A leucine on a helix of adaptor related protein complex 5 subunit sigma 1, from jawed vertebrates, lay at the center of the site studied here, with several side chains of the starting nanobody gathered around it. None of these nanobodies was made or assayed, and every structure and effect on binding is a computational prediction.

Target sequence: AMVHSFLIHTLCPVGALSCTESRVLYSRVFGADLTQTGPAGDREQESEARRLLQKEQLAVVARRQVRSVCALQREAAGRPGLHETGAVLGEEEAALQEADSGVLRLAEGDPFPREHTVVWLGVQALGFVLVCEAHENLLLAEGTLRSLARHCLEHLRLLGTGSEVLLKADRIEVLLHRLLPHGQLLFLNHRFKHSLDKELGACLAR

Starting nanobody: QVQLVESGGGLVQAGGSLRLSCAASGSTISNKAMGWYRQAPGKQRELVAAILSGGYIEYADSVKGRFTLSRDNAKNTVYLQMNSLKPEDTAVYYCNVYDDRAYWGQGTQVTVSS

Folding the sequences together gives this model.
Amino acid sequence: AMVHSFLIHTLCPVGALSCTESRVLYSRVFGADLTQTGPAGDREQESEARRLLQKEQLAVVARRQVRSVCALQREAAGRPGLHETGAVLGEEEAALQEADSGVLRLAEGDPFPREHTVVWLGVQALGFVLVCEAHENLLLAEGTLRSLARHCLEHLRLLGTGSEVLLKADRIEVLLHRLLPHGQLLFLNHRFKHSLDKELGACLAR
Amino acid sequence: QVQLVESGGGLVQAGGSLRLSCAASGSTISNKAMGWYRQAPGKQRELVAAILSGGYIEYADSVKGRFTLSRDNAKNTVYLQMNSLKPEDTAVYYCNVYDDRAYWGQGTQVTVSS
Repeated sequence: AMVHSFLIHTLCPVGALSCTESRVLYSRVFGADLTQTGPAGDREQESEARRLLQKEQLAVVARRQVRSVCALQREAAGRPGLHETGAVLGEEEAALQEADSGVLRLAEGDPFPREHTVVWLGVQALGFVLVCEAHENLLLAEGTLRSLARHCLEHLRLLGTGSEVLLKADRIEVLLHRLLPHGQLLFLNHRFKHSLDKELGACLAR
Repeated sequence: QVQLVESGGGLVQAGGSLRLSCAASGSTISNKAMGWYRQAPGKQRELVAAILSGGYIEYADSVKGRFTLSRDNAKNTVYLQMNSLKPEDTAVYYCNVYDDRAYWGQGTQVTVSS
């Protein structure tokens, strides 16, 4: 597997005490950490410690992505633009076209033991992130991230208050299973995309 | 439907230069991830250089400092300037754009003689 994790998090929450705050609304870590230490009775405690560590690592990633978006917005502050209007009124495709995007390099040990590369999108109040191994194909990674975000926004209608992300976690899992099976980046061809759209259409009809 | 047309390949001596072009039609590329892959005989296709939708550019380690990727939005074209070419750079070079799915050009042959 080449992708470590996918996450959706808040950007500059409305009314927040700090614009650099971020909350992870959805995350999925791919693969298993098979390194276990200690006696068999300690596996439950080690599993809990691993989950907590992963949560903290992803929170670091989210905060760094927020800082990256804020830096881009500061550079654009003198332009008439999106930040002055506030909200996109239900046009998910337009929001994605106007999304900020970028790459973050995560050095070994900070926050993960090995170096990683993060590809990210900032779509209004939501951040979408793939955490990839350092030498992953970034062209494919960004394309996959945009496809994930498009399906989340257009087909699951997640743009808005952010609470829809929490409510629709199971549907996001379906998207991930199809677009990032076992954390593997796939080139989407016409037939695969057609099959995916049909499958998701059936899912949304329930 | 996006179509990609590569040009600029050919035979060149080691140490020489080539400039590959990839002209796109059927969609505007200015906000799309695009790049170049290459495939040598008997090897898997590998990413050479990519420009992401936000303008971030990444190069394979083997070409850093020698190859330069650029995009001309007015011409809807991506360029790969290849300098200091080595025999190991011999491959078919493919242009790629990702616009909800992957689109590929037909490829252009680059041969570097020693």

Residues are numbered sequentially along each chain, not by an antibody scheme. The central leucine was the target's L139. To one side, the binder's CDR2 met the target's helical E142 and R146 and its strand residues S101, V103 and R105. To the other, CDR3 reached the target's loop at L188 and its helical R150, H190 and K193. Each step was compared with the current lead, initially the starting design.

## Step 1: G54N

The mutation G54N, in CDR2, was predicted to weaken binding greatly. The glycine had formed a backbone hydrogen bond to the target's S101, whereas the asparagine variant could not be placed reliably on the target. Glycine permits close approach and unusual backbone angles, and the loop may have needed either.

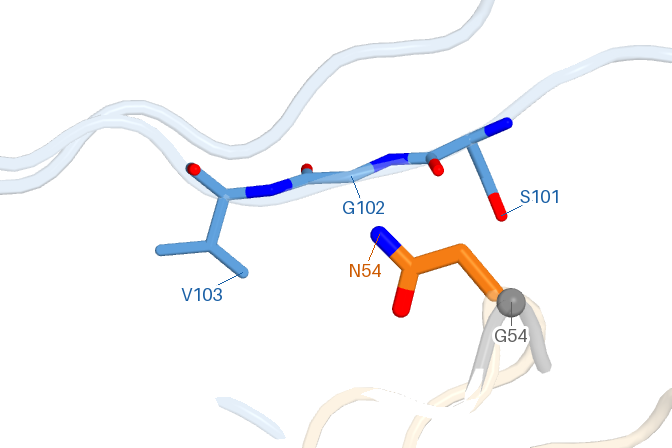
G54N laid onto the earlier design's pose near target S101, G102 and V103, with the old side chain gray, the new one orange and target residues blue. Each close-up shows one of several predicted models, with close polar atoms joined by dashes; the text follows the consensus of the predictions, so the two can differ.

## Step 2: M34F

With M34F in CDR1, predicted affinity stayed about level. Methionine had only grazed the target's L139, and phenylalanine did the same. This position usually points into the nanobody's core, which may explain why the ring added nothing. The mutation was not kept.

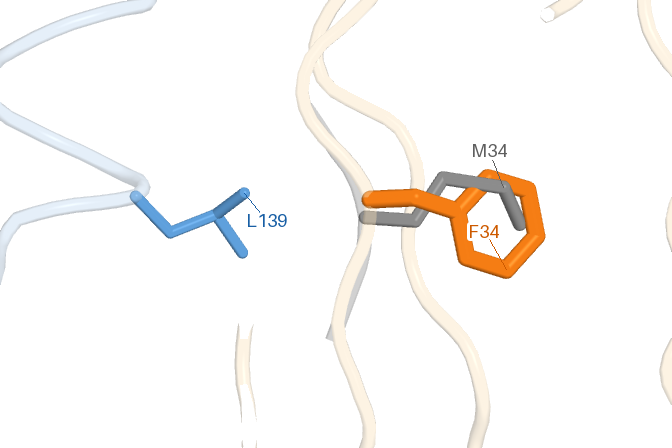
M34F beside the target's L139.

## Step 3: L52D and G54Y

Two CDR2 mutations, L52D and G54Y, together ranked worse. The binder's L52 had rested against the target's L138 and E142, and G54 had bonded to S101, but the variant's binding mode was uncertain. Aspartate may have brought a negative charge too near E142, or tyrosine may have crowded the strand. The pair did not separate these possibilities.

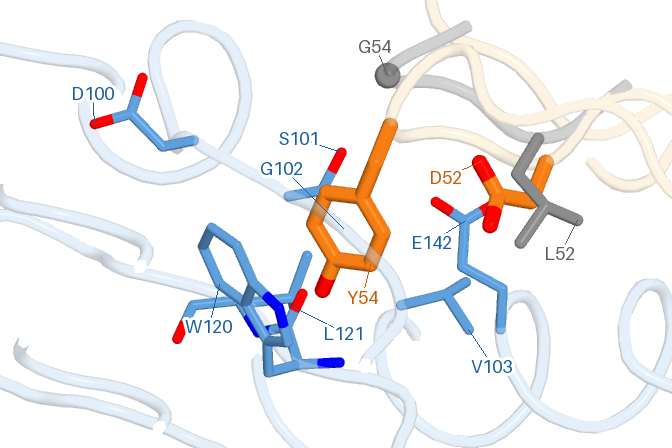
L52D and G54Y laid onto the earlier design's pose, among target D100, S101, G102, V103, W120, L121 and E142.

## Step 4: G54K

Predicted affinity fell sharply with G54K. Where glycine had held the CDR2 backbone against the target's S101, lysine left no dependable model of the complex. A long, flexible, charged side chain fared much as asparagine had, suggesting that the difficulty lay in having a side chain at all.

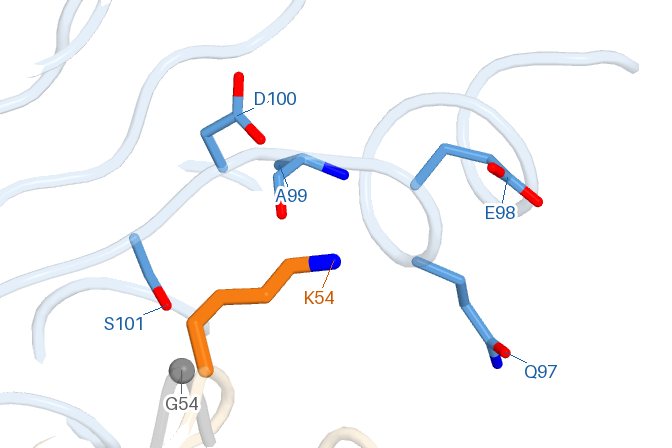
G54K with target Q97, E98, A99, D100 and S101.

## Step 5: R101V

R101V, in CDR3, was expected to enhance affinity greatly, and the variant became the current lead. Arginine had lain against the target's L188, H190 and K193 and hydrogen-bonded to H190. Valine gave up that bond but kept all these neighbors and added the target's N189. Elsewhere, the binder's Y103 gained contact with H190, while its Y37 and N96 drew away from L139.

A compact hydrophobic group probably suited this surface better than a positive charge beside the target's K193. Valine's branched shape may also have steadied the extended backbone of CDR3.

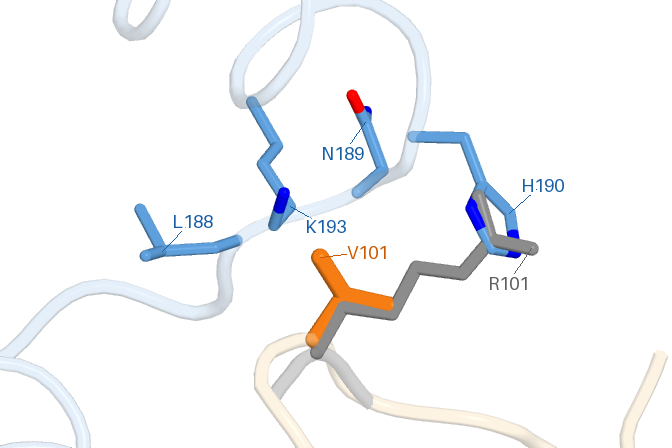
R101V with target L188, N189, H190 and K193.

## Step 6: G54N and E58R

Combining G54N and E58R in CDR2 was predicted to weaken binding severely. In the lead, G54 bonded to the target's S101, while E58 formed a salt bridge with R105 and leaned on L138. The variant had no trustworthy placement. Arginine would turn attraction to R105 into repulsion, but G54N alone had already ranked far worse on the starting design, so the cost of the charge reversal remained unknown.

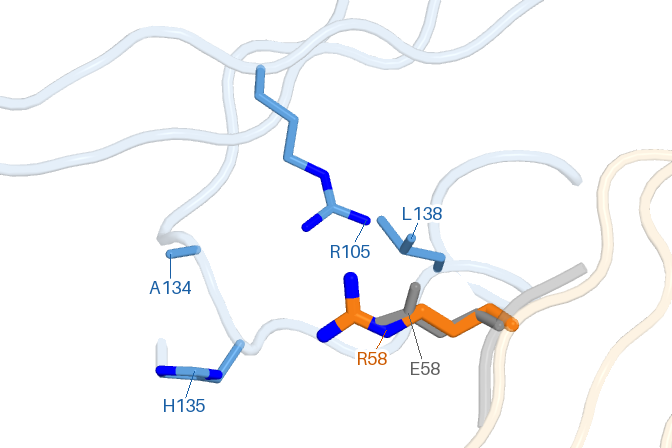
E58R with target R105, A134, H135 and L138.

## Step 7: Y98F

Y98F, in CDR3, ranked worse than the current lead. Phenylalanine lay against the target's L140 and G143 just as tyrosine had, although the binder's V101 lost touch with H190. Removing the hydroxyl may have shifted the loop, but the contacts gave no clear explanation. Tyrosine stayed.

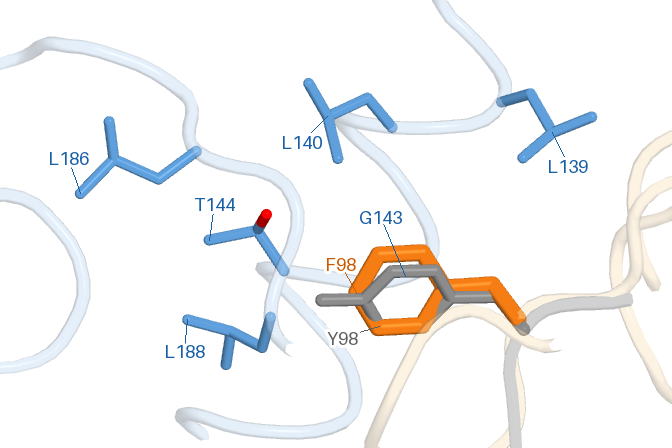
Y98F with target L139, L140, G143, T144, L186 and L188.

## Step 8: N96Q

Predicted affinity rose with N96Q, at the base of CDR3, and this mutation joined R101V in the current lead. Asparagine had only brushed the target's L139. Glutamine, one methylene longer, brushed both L139 and F187, and the binder's framework residue Y37 regained its contact with L139. The extra reach may have filled the space between these hydrophobic groups more snugly, though the glutamine's own contacts remained light.

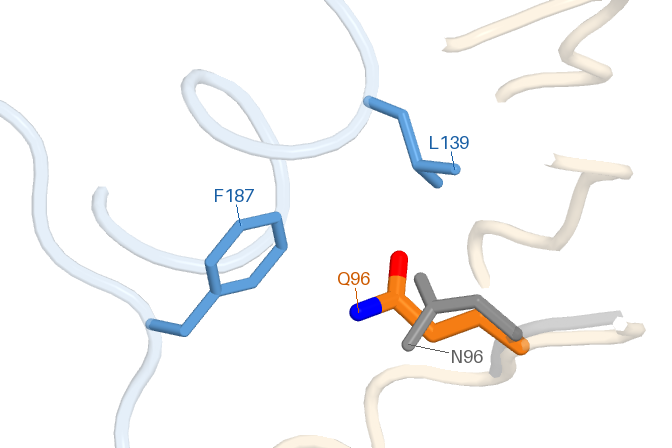
N96Q with target L139 and F187.

## Step 9: Y98F with Q96 in place

On the new lead, Y98F left predicted affinity essentially unchanged. Here tyrosine had hydrogen-bonded to the backbone of the target's L186 as well as touching L140 and G143. Phenylalanine kept the ring contacts and lost the bond, while the binder's L52 picked up L139. Set beside step 7, this suggested that the hydroxyl's value depended on its surroundings. The mutation was not carried forward.

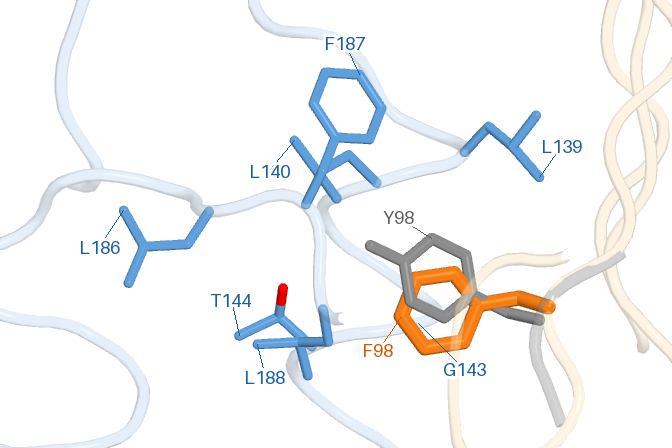
Y98F with target L139, L140, G143, T144, L186, F187 and L188.

## Step 10: G54T

The CDR2 mutation G54T ranked far worse. Threonine sat against the target's S101, but the backbone hydrogen bond made by glycine was gone. As with the other replacements at this position, a side chain seemed incompatible with the close fit of the loop against the strand.

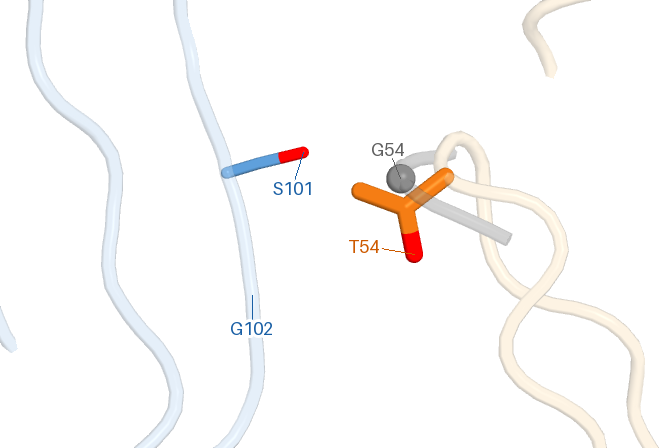
G54T with target S101 and G102.

## Step 11: G35L

G35L, at the end of CDR1, was expected to reduce affinity steeply. Glycine had been in marginal contact with the target's L139, and with leucine no credible binding arrangement emerged. The absence of a side chain probably left a hollow for L139, which the binder's own leucine would have occupied.

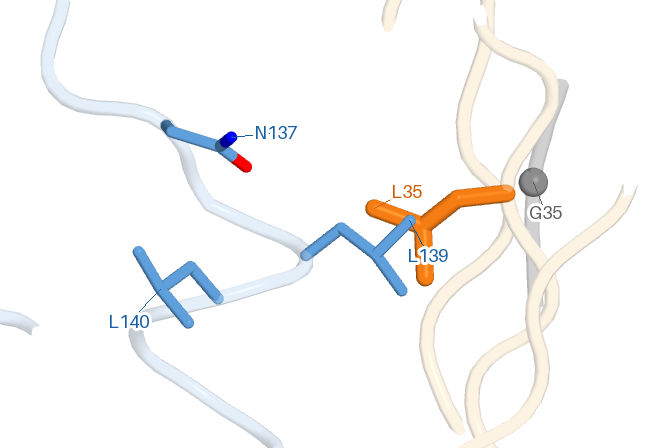
G35L laid onto the earlier design's pose, near target N137, L139 and L140.

## Step 12: A33M and E58Y

Predicted affinity fell a long way when A33M in CDR1 was paired with E58Y in CDR2. Alanine had skimmed the target's L139 and E142, and glutamate had paired with R105 and touched L138. The variant's position on the target was unresolved. Methionine may have crowded the helix, and tyrosine could not supply the salt bridge, but neither mutation was examined alone.

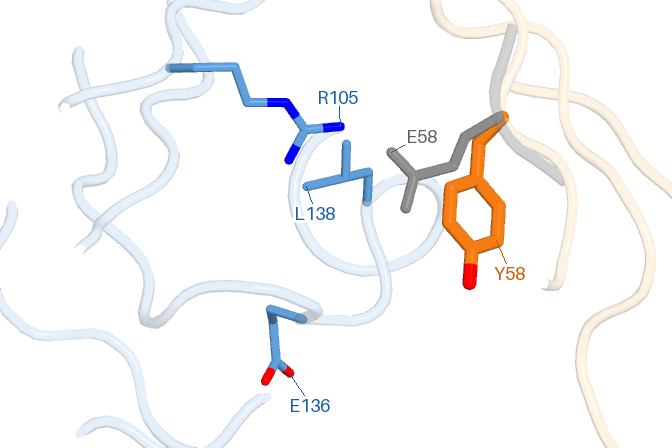
E58Y laid onto the earlier design's pose, near target R105, E136 and L138.

## Step 13: Y56R

Y56R, in CDR2, was predicted to weaken binding substantially. Tyrosine had covered the target's V103 and hydrogen-bonded to R105. Arginine still reached V103 but placed its positive charge close to that of R105. Repulsion in place of a hydrogen bond was the likely cause, and added contact between the binder's Y37 and the target's N137 did not compensate.

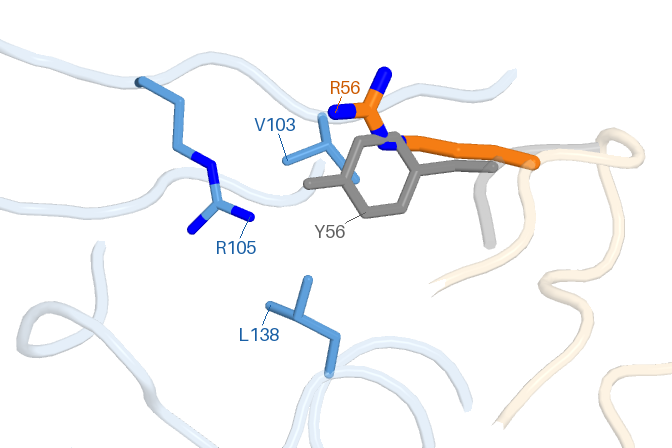
Y56R with target V103, R105 and L138.

## Step 14: Y98F and A102I

Together, the CDR3 mutations Y98F and A102I were predicted to strengthen binding, and both entered the current lead. Isoleucine preserved alanine's backbone-to-backbone hydrogen bond with the target's L188 and added side-chain contact with F187 and L188. Phenylalanine lost the bond to L186 but now met L139, T144 and L188 in addition to L140 and G143. The binder's A33 closed in on L139, while its Y37 and L47 moved off it.

Because Y98F alone had been neutral on the same lead, the gain appeared to depend on A102I, by itself or in concert with the phenylalanine. A branched hydrocarbon was a plausible match for the target's hydrophobic loop.

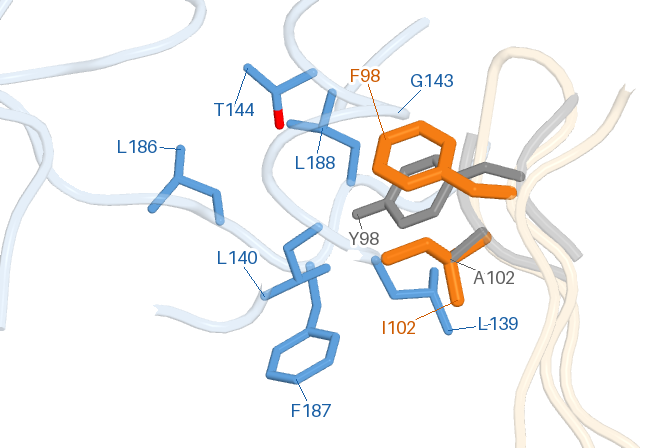
Y98F and A102I with target L139, L140, G143, T144, L186, F187 and L188.

## Step 15: A50F and Q96W

A50F in CDR2 with Q96W in CDR3 ranked far worse. Phenylalanine extended alanine's contact with the target's L139 to L138, and tryptophan pressed on L139 and F187, which glutamine had only grazed. However, the binder's A33 and F98 lost L139, and its E58 lost L138. One or both rings may have propped the surfaces apart.

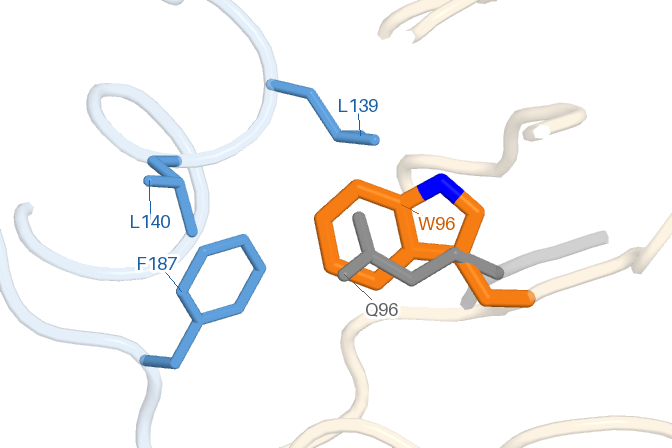
Q96W with target L139, L140 and F187.

## What the target favored

The best design overall came from step 14. It carried N96Q, Y98F, R101V and A102I, ranked far better than the start, and had a confidently modelled interface.

Final nanobody: QVQLVESGGGLVQAGGSLRLSCAASGSTISNKAMGWYRQAPGKQRELVAAILSGGYIEYADSVKGRFTLSRDNAKNTVYLQMNSLKPEDTAVYYCQVFDDVIYWGQGTQVTVSS

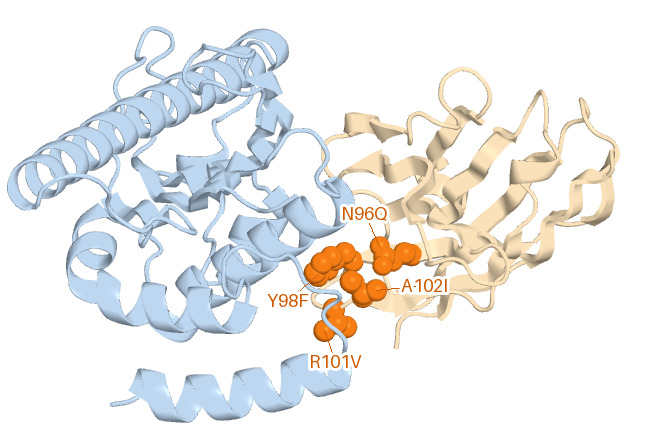
The whole final complex, with the target pale blue, the binder pale orange and side chains that differ from the start as orange spheres.

The predictions favored leaving room for the target's L139, with small residues at binder positions 33, 35 and 50 and glutamine at 96. Every variant that added large hydrophobic side chains there ranked far worse, although only G35L was examined alone.

In CDR3, they favored an aromatic ring at 98 against the target's helix, and branched hydrophobic residues at 101 and 102 along its F187 to K193 stretch, with the backbone bond to L188 intact. The binder's D100 formed salt bridges with R150 and K193, its Y37 hydrogen-bonded to N137, and its Y37 and W104 met F187, though none of these three was varied.

In CDR2, the favored arrangement had L52 against the target's L138 and E142, the unvaried S53 hydrogen-bonding to S101, E142 and R146, and Y56 and E58 engaging R105. The predictions argued against any replacement of G54, against positive charge near the target's R105 or K193, and against extra bulk around L139.